# Recognition of a rice phosphopantothenate–cysteine ligase by a nanobody

The target was phosphopantothenate–cysteine ligase 2 of rice (Oryza sativa subsp. japonica), an enzyme of coenzyme A biosynthesis. The site considered here was a largely helical surface bearing both charged and nonpolar side chains.

Target sequence: MAADPTTGGGEAESFFRAAPPLRDQDRVAGDLADFVARHSGSGGGGRLAGVVCVTSGGTTVPLEQRCVRYIDNFSSGQRGAASTEYFLKAGYAVIFIYRRGSKQPYCRFLPEDSFLDLFELGEESDIQVPESHAAVVKTAIRNYRKAIDEGLLLKLPFTTIFEYLQLLQMVGTAMNCLGRQGMFYLAAAVSDFYVPWESMAKHKIESASGPLNMQLNQVPKMLFILRKQWAPSAFCVSFKLETDPDILLQKAEAALRKYGMNVVVANELANYKDVVVMVTSNGRTTVRRPSKEDDVEEQLIDLLVEMHSEHIMQLNQDVHKLT

Starting nanobody (VHH): EVQLVESGGGVVQPGGSLRLSCAASGFTFSTYALYWYRQAAGIERELIASIYRSGSTNYVDSVKGRFTISRDNSENTMYLQMNSLRAEDTGLYYCATPYWLSGKYEDYWGQGTLVTVSS

Here is the predicted structure of the unmutated complex.
């Protein structure tokens, strides 16, 4: 049953009215305004290929206002972190909306549970990086510092579905002035349901009270709002992940048309690191990594950058006329 | 109108070297990723090297350290330097590019150039 595209606006307003206030909203708004102004028009840096909002990781749904427990829509953030690195390499400025604790750009190959193995104490308690790791760590620091110091990477953390959608609204509306130069790369795993903030218990729910009954509301379909109101000219990429390959491409094609996406990237859960299918209104393109030590995101981002370049220049219209 | 023309193939002894070229026309060369594929007899084409718009390169394990992909955007030409050739490197070598036209992505291929490594 298809949702009515026009009903999302009222549900979205109700969601935001009922949501807890975003921490540090004024600072985030200021940082975002500065970032967008820096990269809008030709006067700022000159040779920017575009501006992309990458979303990464998974949202949580708090069960309590002073949250001890939550429902987690897990994602490691690997896709978003890797893609951010390749967008930066392609000359994009990146707004990275990410789940706290998820994979980060330039840090994906660092040990998770053995982080201290990257360090040792030298003489007089100096902190050092062993020679075996020095080249990798130096490269990561250089790339990260370059991205931050040149103002090409803005990182905006979230944990809850409320924080995520509040950040997406702020970024979506701020990027509208970029027109066709803006891209949305929506790789985050977003919850479909939430507990309304006003309905939530203020304190930890006790297990001795017997079965827990909860009413979950549907999260508004913010893809409609993004495409219709916040940034209608932007190049929009979304993701579809399924366990059943027989229905994956059908669902990706349906999502493409329903939400007016420029690209839907279809993933099968069993092999999502090895292969993805890019679905557009005119066809499908399979992207494969050469080996298990390579990132599928490198070719994926190269192709998206090419498609986005055509979107900016409206190349399809010019090519049609020349034939 | 998109055209890719490979050259540089030939017969070489094991341990030898060859340099393949791919001359491209009919599209804006500098904005697209470029690929080399290899096809041995009776086997499907295998992607062996990639060079992206950013200049990044990737290689399949069997050629890492022996083959080098490069591009010259001013000459619309991609290269594959092949060193320390082995008998299993024998096959047809194709250059390819994904091309976006009228909202559709398609792989475009050259005709192939034959490399034979024999003792």
């Amino acid at each position: 049953m298809a949702a009515d595209p026009t009903t999302g606006g009222g549900e979205a307003e109700s969601f935001f009215r009922a949501a807890p206030p975003l921490r540090d909203q004024d600072r985030v708004a200021g940082d975002l305004a500065d970032f967008v102004a820096r990269h809008s028009g030709s006067g700022g840096g000159g040779r920017l290929a575009g501006v992309v909002c990458v979303t990464s990781g998974g949202t949580t749904v708090p069960l309590e206002q002073r949250c001890v427990r939550y429902i987690d829509n897990f994602s490691s953030g690997q896709r978003g972190a890797a893609s951010t690195e390749y967008f930066l390499k392609a000359g994009y400025a990146v707004i990275f909306i990410y789940r706290r604790g998820s994979k980060q750009p330039y840090c994906r190959f660092l040990p998770e549970d053995s982080f201290l193995d990257l360090f040792e104490l030298g003489e007089e308690s100096d902190i050092q990086v062993p020679e075996s790791h020095a080249a990798v760590v130096k490269t990561a620091i250089r790339n990260y510092r370059k991205a931050i110091d040149e103002g090409l990477l803005l990182k905006l953390p979230f944990t809850t579905i409320f924080e995520y959608l509040q950040l997406l609204q702020m970024v979506g509306t701020a990027m509208n002035c970029l027109g066709r130069q803006g891209m949305f790369y929506l790789a985050a795993a977003v919850s479909d349901f939430y507990v309304p903030w006003e309905s939530m218990a203020k304190h930890k729910i006790e297990s001795a009270s017997g079965p827990l009954n909860m009413q979950l509301n549907q999260v508004p379909k913010m893809l409609f709002i993004l495409r219709k109101q916040w940034a209608p000219s932007a190049f929009c990429v979304s993701f579809k992940l399924e366990t059943d390959p027989d229905i994956l491409l059908q669902k990706a094609e349906a999502a493409l048309r329903k939400y007016g996406m420029n690209v839907v990237v279809a993933n099968e859960l069993a092999n999502y690191k090895d292969v993805v299918v890019m679905v557009t209104s005119n066809g499908r393109t399979t992207v494969r990594r050469p080996s298990k030590e390579d990132d599928v995101e490198e070719q994926l981002i190269d192709l998206l950058v090419e498609m986005h370049s055509e979107h900016i220049m409206q190349l399809n219209q010019d090519v049609h006329k020349l034939t | 109108e998109v055209q890719l023309v490979e050259s540089g193939g030939g017969v070489v002894q094991p341990g030898g070297s060859l340099r393949l070229s791919c001359a491209a026309s009919g599209f804006t060369f500098s904005t697209y990723a470029l690929y080399w594929y290899r096809q041995a007899a009776g086997i499907e084409r295998e992607l062996i090297a990639s060079i992206y718009r950013s200049g990044s390169t990737n290689y399949v394990d069997s050629v890492k350290g022996r083959f080098t992909i490069s591009r010259d955007n001013s000459e619309n030409t991609m290269y594959l330097q092949m060193n320390s050739l082995r008998a299993e490197d024998t096959g047809l070598y194709y250059c390819a590019t994904p091309y976006w036209l009228s909202g559709k992505y398609e792989d475009y291929w050259g005709q192939g150039t034959l490399v034979t490594v024999s003792s």

Residues are numbered sequentially along each chain, not by an antibody convention. All structures and all effects of substitution were computed rather than measured. Each mutant was made from the best design so far, called the reference, and compared with it. The first reference was the starting nanobody, which could not be placed reliably on the target.

## 1. A33G and S54G

The model suggested that A33G in CDR1 and S54G in CDR2 left affinity for the target far higher than before. The nanobody now took a defined position, with the backbone of its Gly33 hydrogen-bonded to target Asp34, while Gly54 made no lasting contact. Glycine may have allowed either loop a more suitable conformation, but the two effects could not be separated. This mutant became the reference.

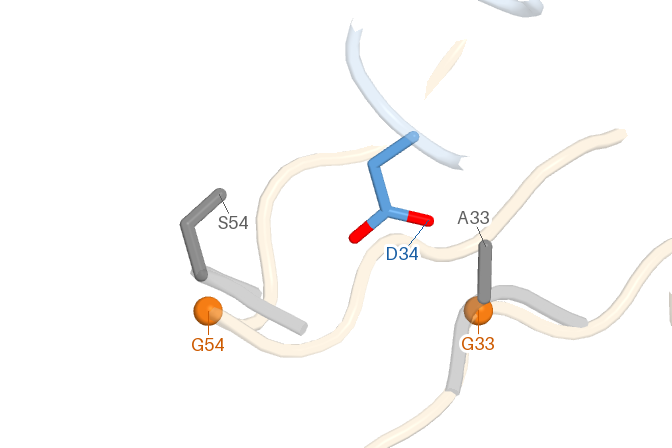
A33G and S54G beside target Asp34, the old binder laid onto the new pose, with old side chains gray, new ones orange and target residues blue. Throughout, dashed lines are the polar contacts of just the one model drawn; some don't hold up in repeat predictions, and the text doesn't count them.

## 2. G33A and D107Q

In the mutant combining G33A with D107Q in CDR3, predicted binding was far weaker than in the reference. Binder Gly33 had bonded to target Asp34, whereas binder Asp107 had no regular partner. The mutant lacked a reliable placement, which cast suspicion on the restored alanine. The reference was kept.

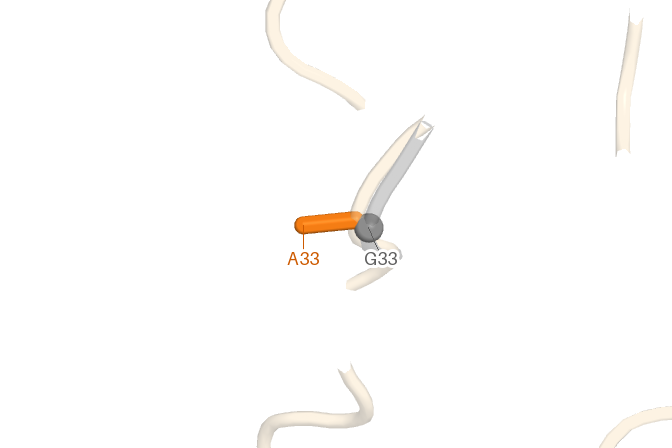
G33A, with the old binder laid onto the new pose and no target residue near enough to draw.

## 3. G33A and S56E

With G33A and the CDR2 substitution S56E, recognition was expected to deteriorate sharply. Binder Ser56 had grazed target Arg38, so a glutamate might in principle have found a complementary charge. No dependable complex emerged in which to look for that pairing, and the reference stood.

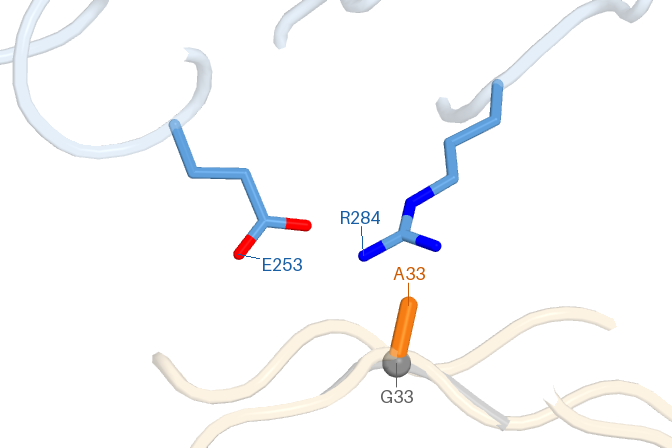
G33A near target Glu253 and Arg284, with the old binder superimposed on the new pose.

## 4. S30D and G33A

The calculations indicated that S30D and G33A, both in CDR1, left affinity far lower. Binder Ser30 had no persistent contact to lose, yet the binding geometry again became uncertain. Alanine at position 33 remained the likelier cause, and neither substitution was kept.

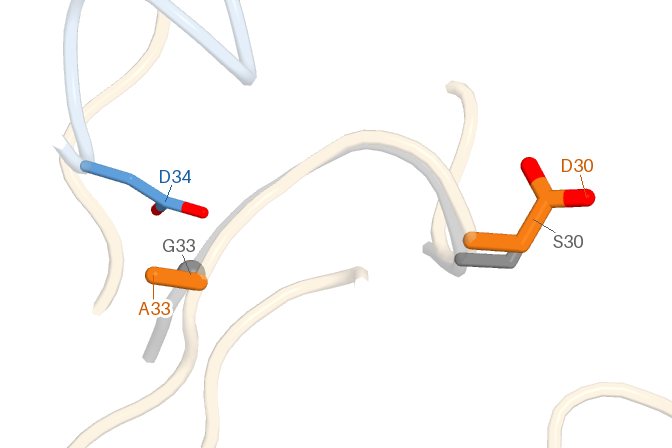
G33A and S30D, shown with target Asp34.

## 5. T31N and G33A

In the T31N and G33A mutant, the modelled association was much weaker than in the reference, which was retained. Binder Thr31 had only brushed target Asp26 and Gly30, and the mutant was too uncertainly placed to assign contacts to Asn31. G33A had now accompanied the same loss with several different partners, which implicated it strongly although it was never tested alone.

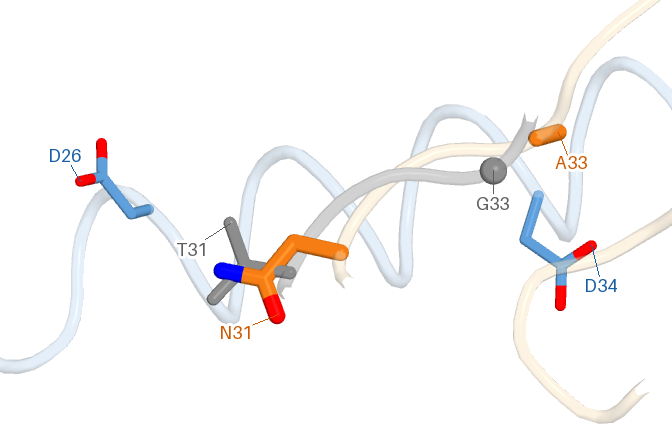
T31N and G33A, shown with target Asp26 and Asp34.

## 6. T31R, G33V and S102E

With T31R and G33V in CDR1 and S102E in CDR3, recognition was predicted to improve greatly. Binder Arg31 reached further than threonine, forming a salt bridge with target Asp31 and lying against target Gly30 and Arg27, despite the latter's like charge. Binder Val33 exchanged glycine's backbone hydrogen bond for packing against target Asp34 and Ala37. Position 102 had no regular contact before or after.

Nearby, binder Thr28 and Tyr32 gained hydrogen bonds to target Asp26, while binder Tyr35 released target Asp34 and Ala37, and binder Arg53 left target Gly30. No single substitution could be credited, but the acceptance of valine argued against alanine having simply been too large. This mutant became the reference.

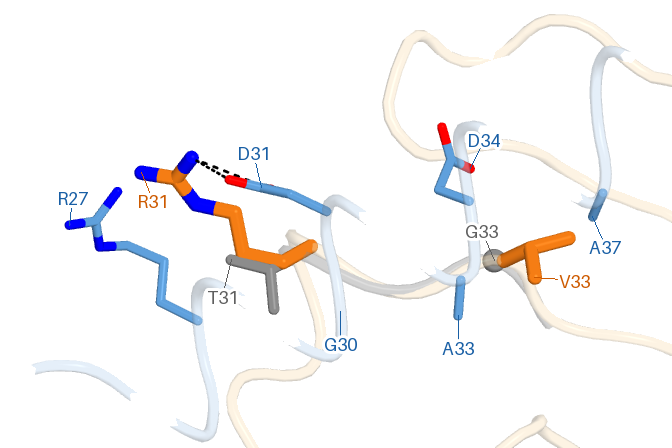
T31R and G33V with target Arg27, Gly30, Asp31, Ala33, Asp34 and Ala37, the old binder laid onto the new pose.

## 7. R53K, G54W and P98V

The model suggested that R53K and G54W in CDR2, with P98V in CDR3, lowered affinity greatly. Binder Lys53 preserved arginine's salt bridge to target Asp31 and its contacts with target Asp34. Binder Trp54, for all its bulk, merely skimmed target Asp34 and Arg38, and Val98 met target Ala33 more loosely than proline had.

In CDR1, Thr28 and Tyr32 lost backbone-mediated hydrogen bonds with target Asp26, and Arg31 lost its packing against target Gly30. These losses may have outweighed new packing by binder Tyr32 and Tyr105. The reference was unchanged.

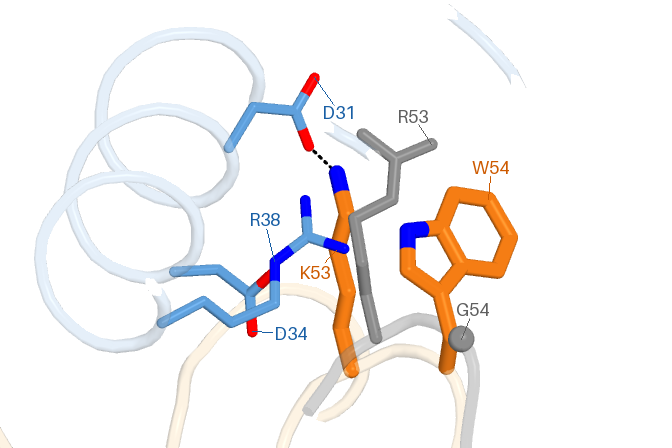
R53K and G54W, shown with target Asp31, Asp34 and Arg38.

## 8. F27R, T28K, R31S, V33H and Y105F

In the mutant carrying F27R, T28K, R31S and V33H in CDR1 and Y105F in CDR3, computed binding was far weaker than in the reference. The nanobody docked differently. Its Arg27 gained a salt bridge to target Asp26, but Lys28 lost threonine's hydrogen bonds to that residue, and Ser31 lost the bridge to target Asp31. Binder His33 now lay against target Ala18, Pro20 and Trp197.

Binder Tyr105 had covered a nonpolar patch of target Ala29, Leu32, Ala33, Met170 and Ala174, whereas Phe105 met target Gln65, Arg66 and Trp197. Removing several anchors together probably undid the earlier arrangement. The mutant was discarded.

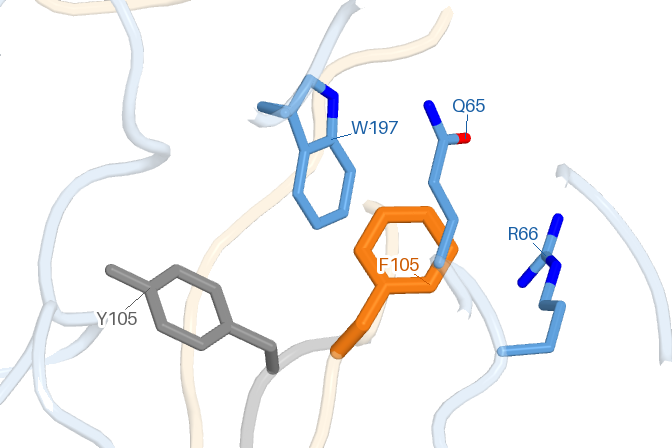
Y105F with target Gln65, Arg66 and Trp197, the old binder superimposed on the new pose.

## 9. V33A, L101T and E102K

With V33A and the CDR3 substitutions L101T and E102K, recognition was expected to deteriorate severely. Of the residues replaced, only Val33 had made steady contact, against target Asp34 and Ala37. Alanine at this position again coincided with the loss of a defined complex, and the reference was kept.

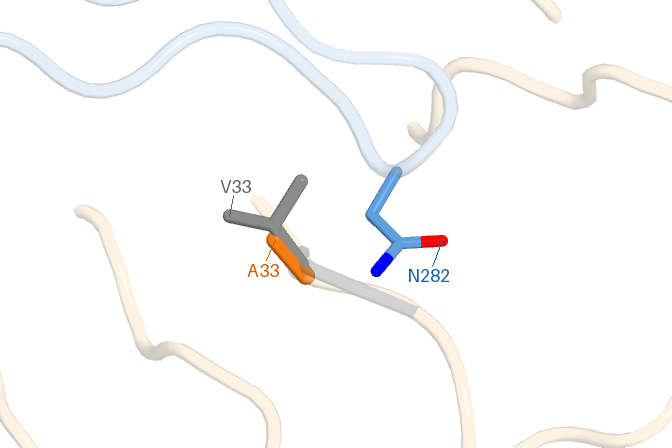
V33A near target Asn282, with the old binder laid onto the new pose.

## 10. R31T, V33A and E102R

The calculations indicated that R31T, V33A and E102R left affinity far below that of the reference. The mutant gave up both the arginine that paired with target Asp31 and the valine that rested on target Asp34 and Ala37, which plausibly explained why it found no settled position. It was not carried forward.

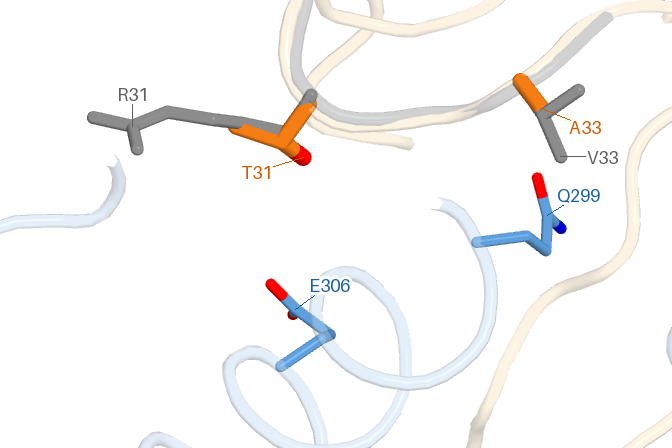
R31T and V33A with target Gln299 and Glu306, the old binder overlaid on the new pose.

## 11. S30D, G54E, G55K, N58K and L101V

In the S30D, G54E, G55K, N58K and L101V mutant, predicted binding was slightly stronger than in the reference. In CDR2, Lys58 packed against target Gly43, where asparagine had only grazed target Ser42 and Gly43. Position 54 lost its faint contact with target Arg38, and the other substituted positions remained without steady partners.

Lysine's longer reach may have supplied the small gain. The tolerance of S30D also supported blaming alanine in mutant 4. All five substitutions entered the reference.

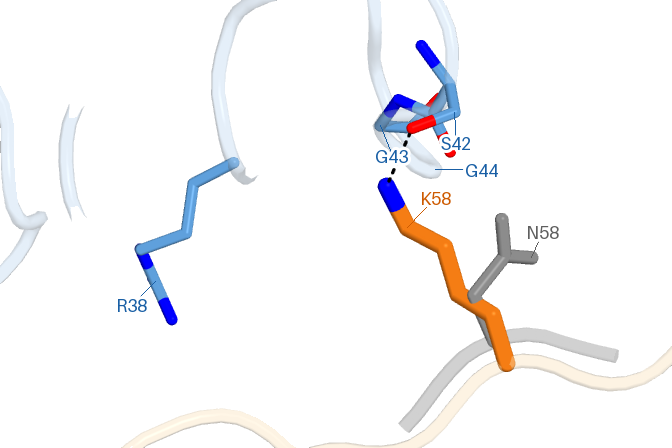
N58K, shown with target Arg38, Ser42, Gly43 and Gly44.

## 12. Y32V

With Y32V alone, recognition was predicted to deteriorate greatly. Tyr32 of CDR1 had lain across target Asp26, Ala29 and Gly30 while hydrogen-bonding to Asp26. Alanine and glycine leave a helix face open to a broad ring, which a short, branched valine probably could not replace. The mutant had no trustworthy placement, and tyrosine was retained.

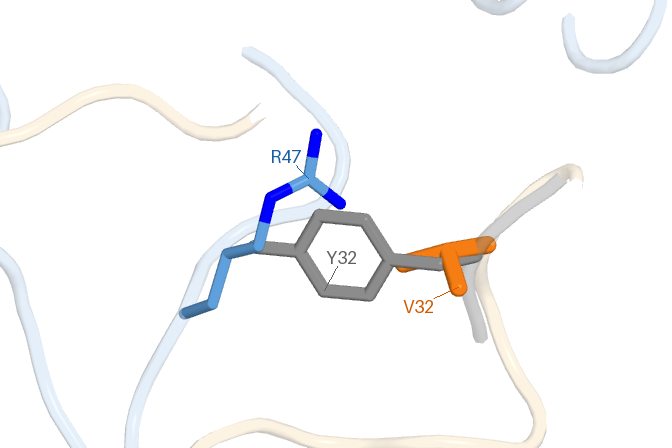
Y32V near target Arg47, with the old binder laid onto the new pose.

## 13. T97V and V101T

The model suggested that T97V and V101T, both in CDR3, left affinity far lower. Neither original residue had touched the target consistently, so the contacts did not explain why the docking became uncertain. An effect on loop shape was possible. The reference stood.

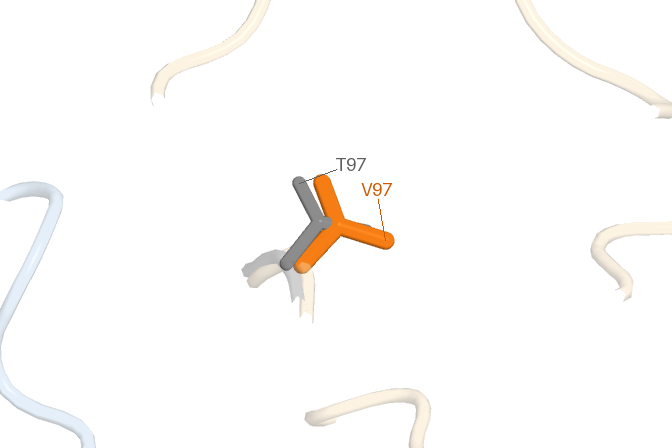
T97V, with the old binder overlaid on the new pose and no target residue close enough to show.

## 14. E54D and Y105W

In the E54D and Y105W mutant, modelled binding was stronger than in the reference. Binder Asp54 formed a salt bridge with target Arg38 that glutamate had not made. Binder Trp105 kept tyrosine's nonpolar contacts and extended them to target Thr173. It traded a hydrogen bond to the backbone of target Ala29 for bonds to Thr173 and the backbone of Met170.

The larger indole, with its NH donor, appeared to suit this patch, although binder Trp100 lost its packing against target Ala29. Either substitution could have produced the gain, and both entered the reference.

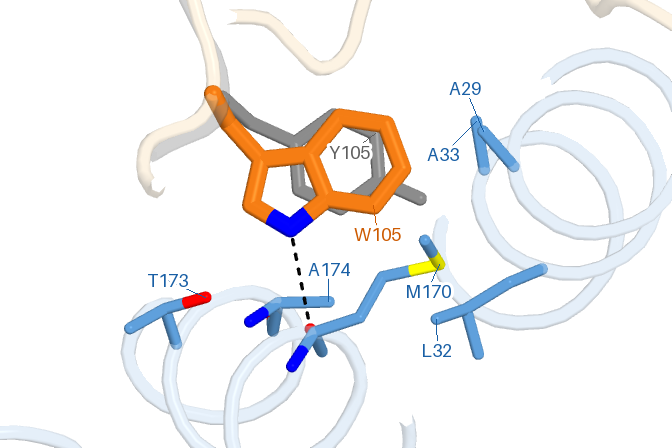
Y105W among target Ala29, Leu32, Ala33, Met170, Thr173 and Ala174.

## 15. D54E, V101K and E102S

With D54E, V101K and E102S, predicted recognition probably deteriorated. Binder Glu54 kept the salt bridge to target Arg38, but its longer side chain brought negative charge near target Asp34. Positions 101 and 102 still had no steady contacts. Repulsion was thus a tentative explanation, and the reference was kept.

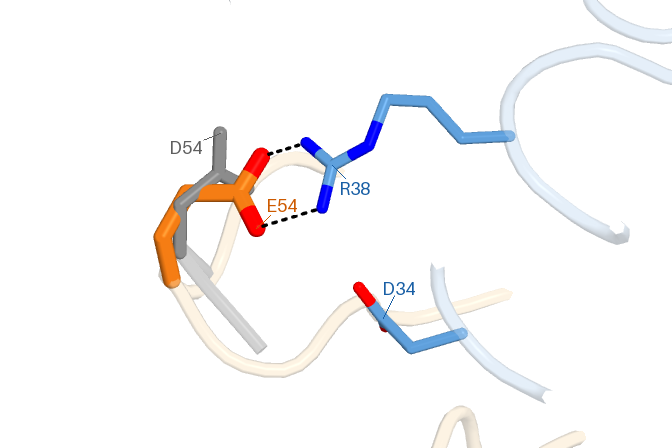
D54E, shown with target Asp34 and Arg38.

## 16. Y32F, D54E and Y99R

The model suggested that Y32F, D54E and Y99R left affinity about where it was. Binder Phe32 lost tyrosine's hydrogen bonds but still covered target Asp26, Ala29 and Gly30. Set beside Y32V, this implied that the ring mattered more than the hydroxyl. In CDR3, Arg99 lost the hydrogen bond to target Asp26, and in CDR2, Glu54 again paired with target Arg38 while approaching target Asp34.

New contacts from binder Thr28 and Lys58 may have compensated, although binder Arg31 stopped packing against target Arg27 and binder Ser56 lost its hydrogen bond to target Arg38. The reference was unchanged.

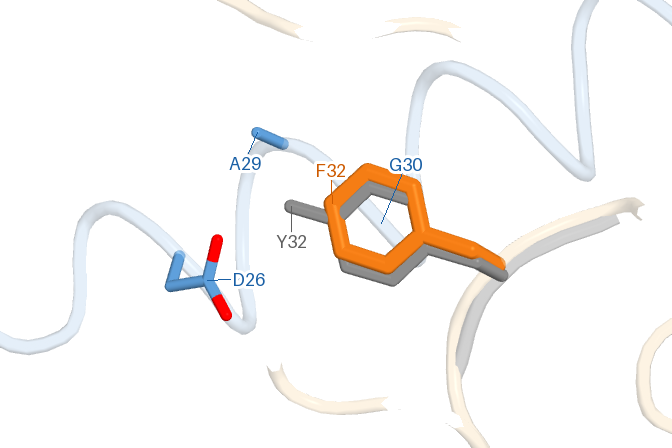
Y32F, shown with target Asp26, Ala29 and Gly30.

## The resulting design and the target's preferences

Mutant 14 was the best overall, with a confidently modelled interface and far better predicted binding than the start. It carried S30D, T31R, A33V, S54D, G55K, N58K, L101V, S102E and Y105W.

Final sequence: EVQLVESGGGVVQPGGSLRLSCAASGFTFDRYVLYWYRQAAGIERELIASIYRDKSTKYVDSVKGRFTISRDNSENTMYLQMNSLRAEDTGLYYCATPYWVEGKWEDYWGQGTLVTVSS

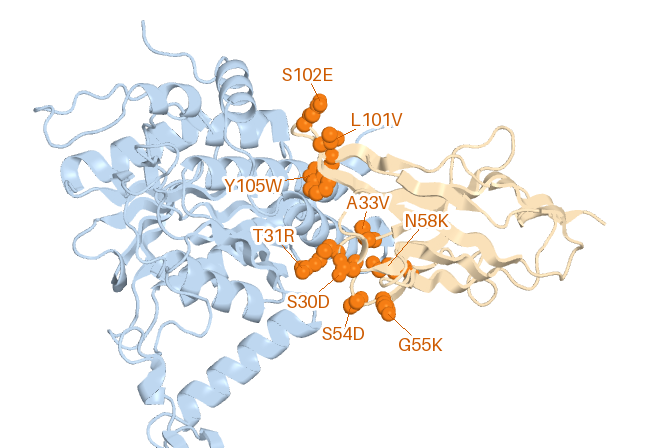
The final complex, with the target pale blue, the binder pale orange and side chains that differ from the start as orange spheres.

The predictions favored a binder that covered the small residues of the target's helical face and paired with the charges around them. In CDR1 this meant a hydrogen-bonding Thr28 for target Asp26, a cationic Arg31 for target Asp31, an aromatic ring at position 32, and Val33 against target Asp34 and Ala37. In CDR2, Tyr52 provided packing, Arg53 also paired with target Asp31, the short acid Asp54 and Ser56 engaged target Arg38, and Lys58 reached target Gly43. In CDR3, Pro98 rested on target Ala33, Trp100 on target Gln25, Gln169 and Met170, and the large aromatic Trp105 on the nonpolar patch around target Leu32 and Ala174.

The predictions most clearly disfavored alanine at binder position 33 and valine in place of the ring at 32. They also counselled against replacing several CDR1 anchors at once, against the combination of R53K, G54W and P98V, and against assuming that residues without target contacts, such as binder Thr97 and Val101, could be changed freely.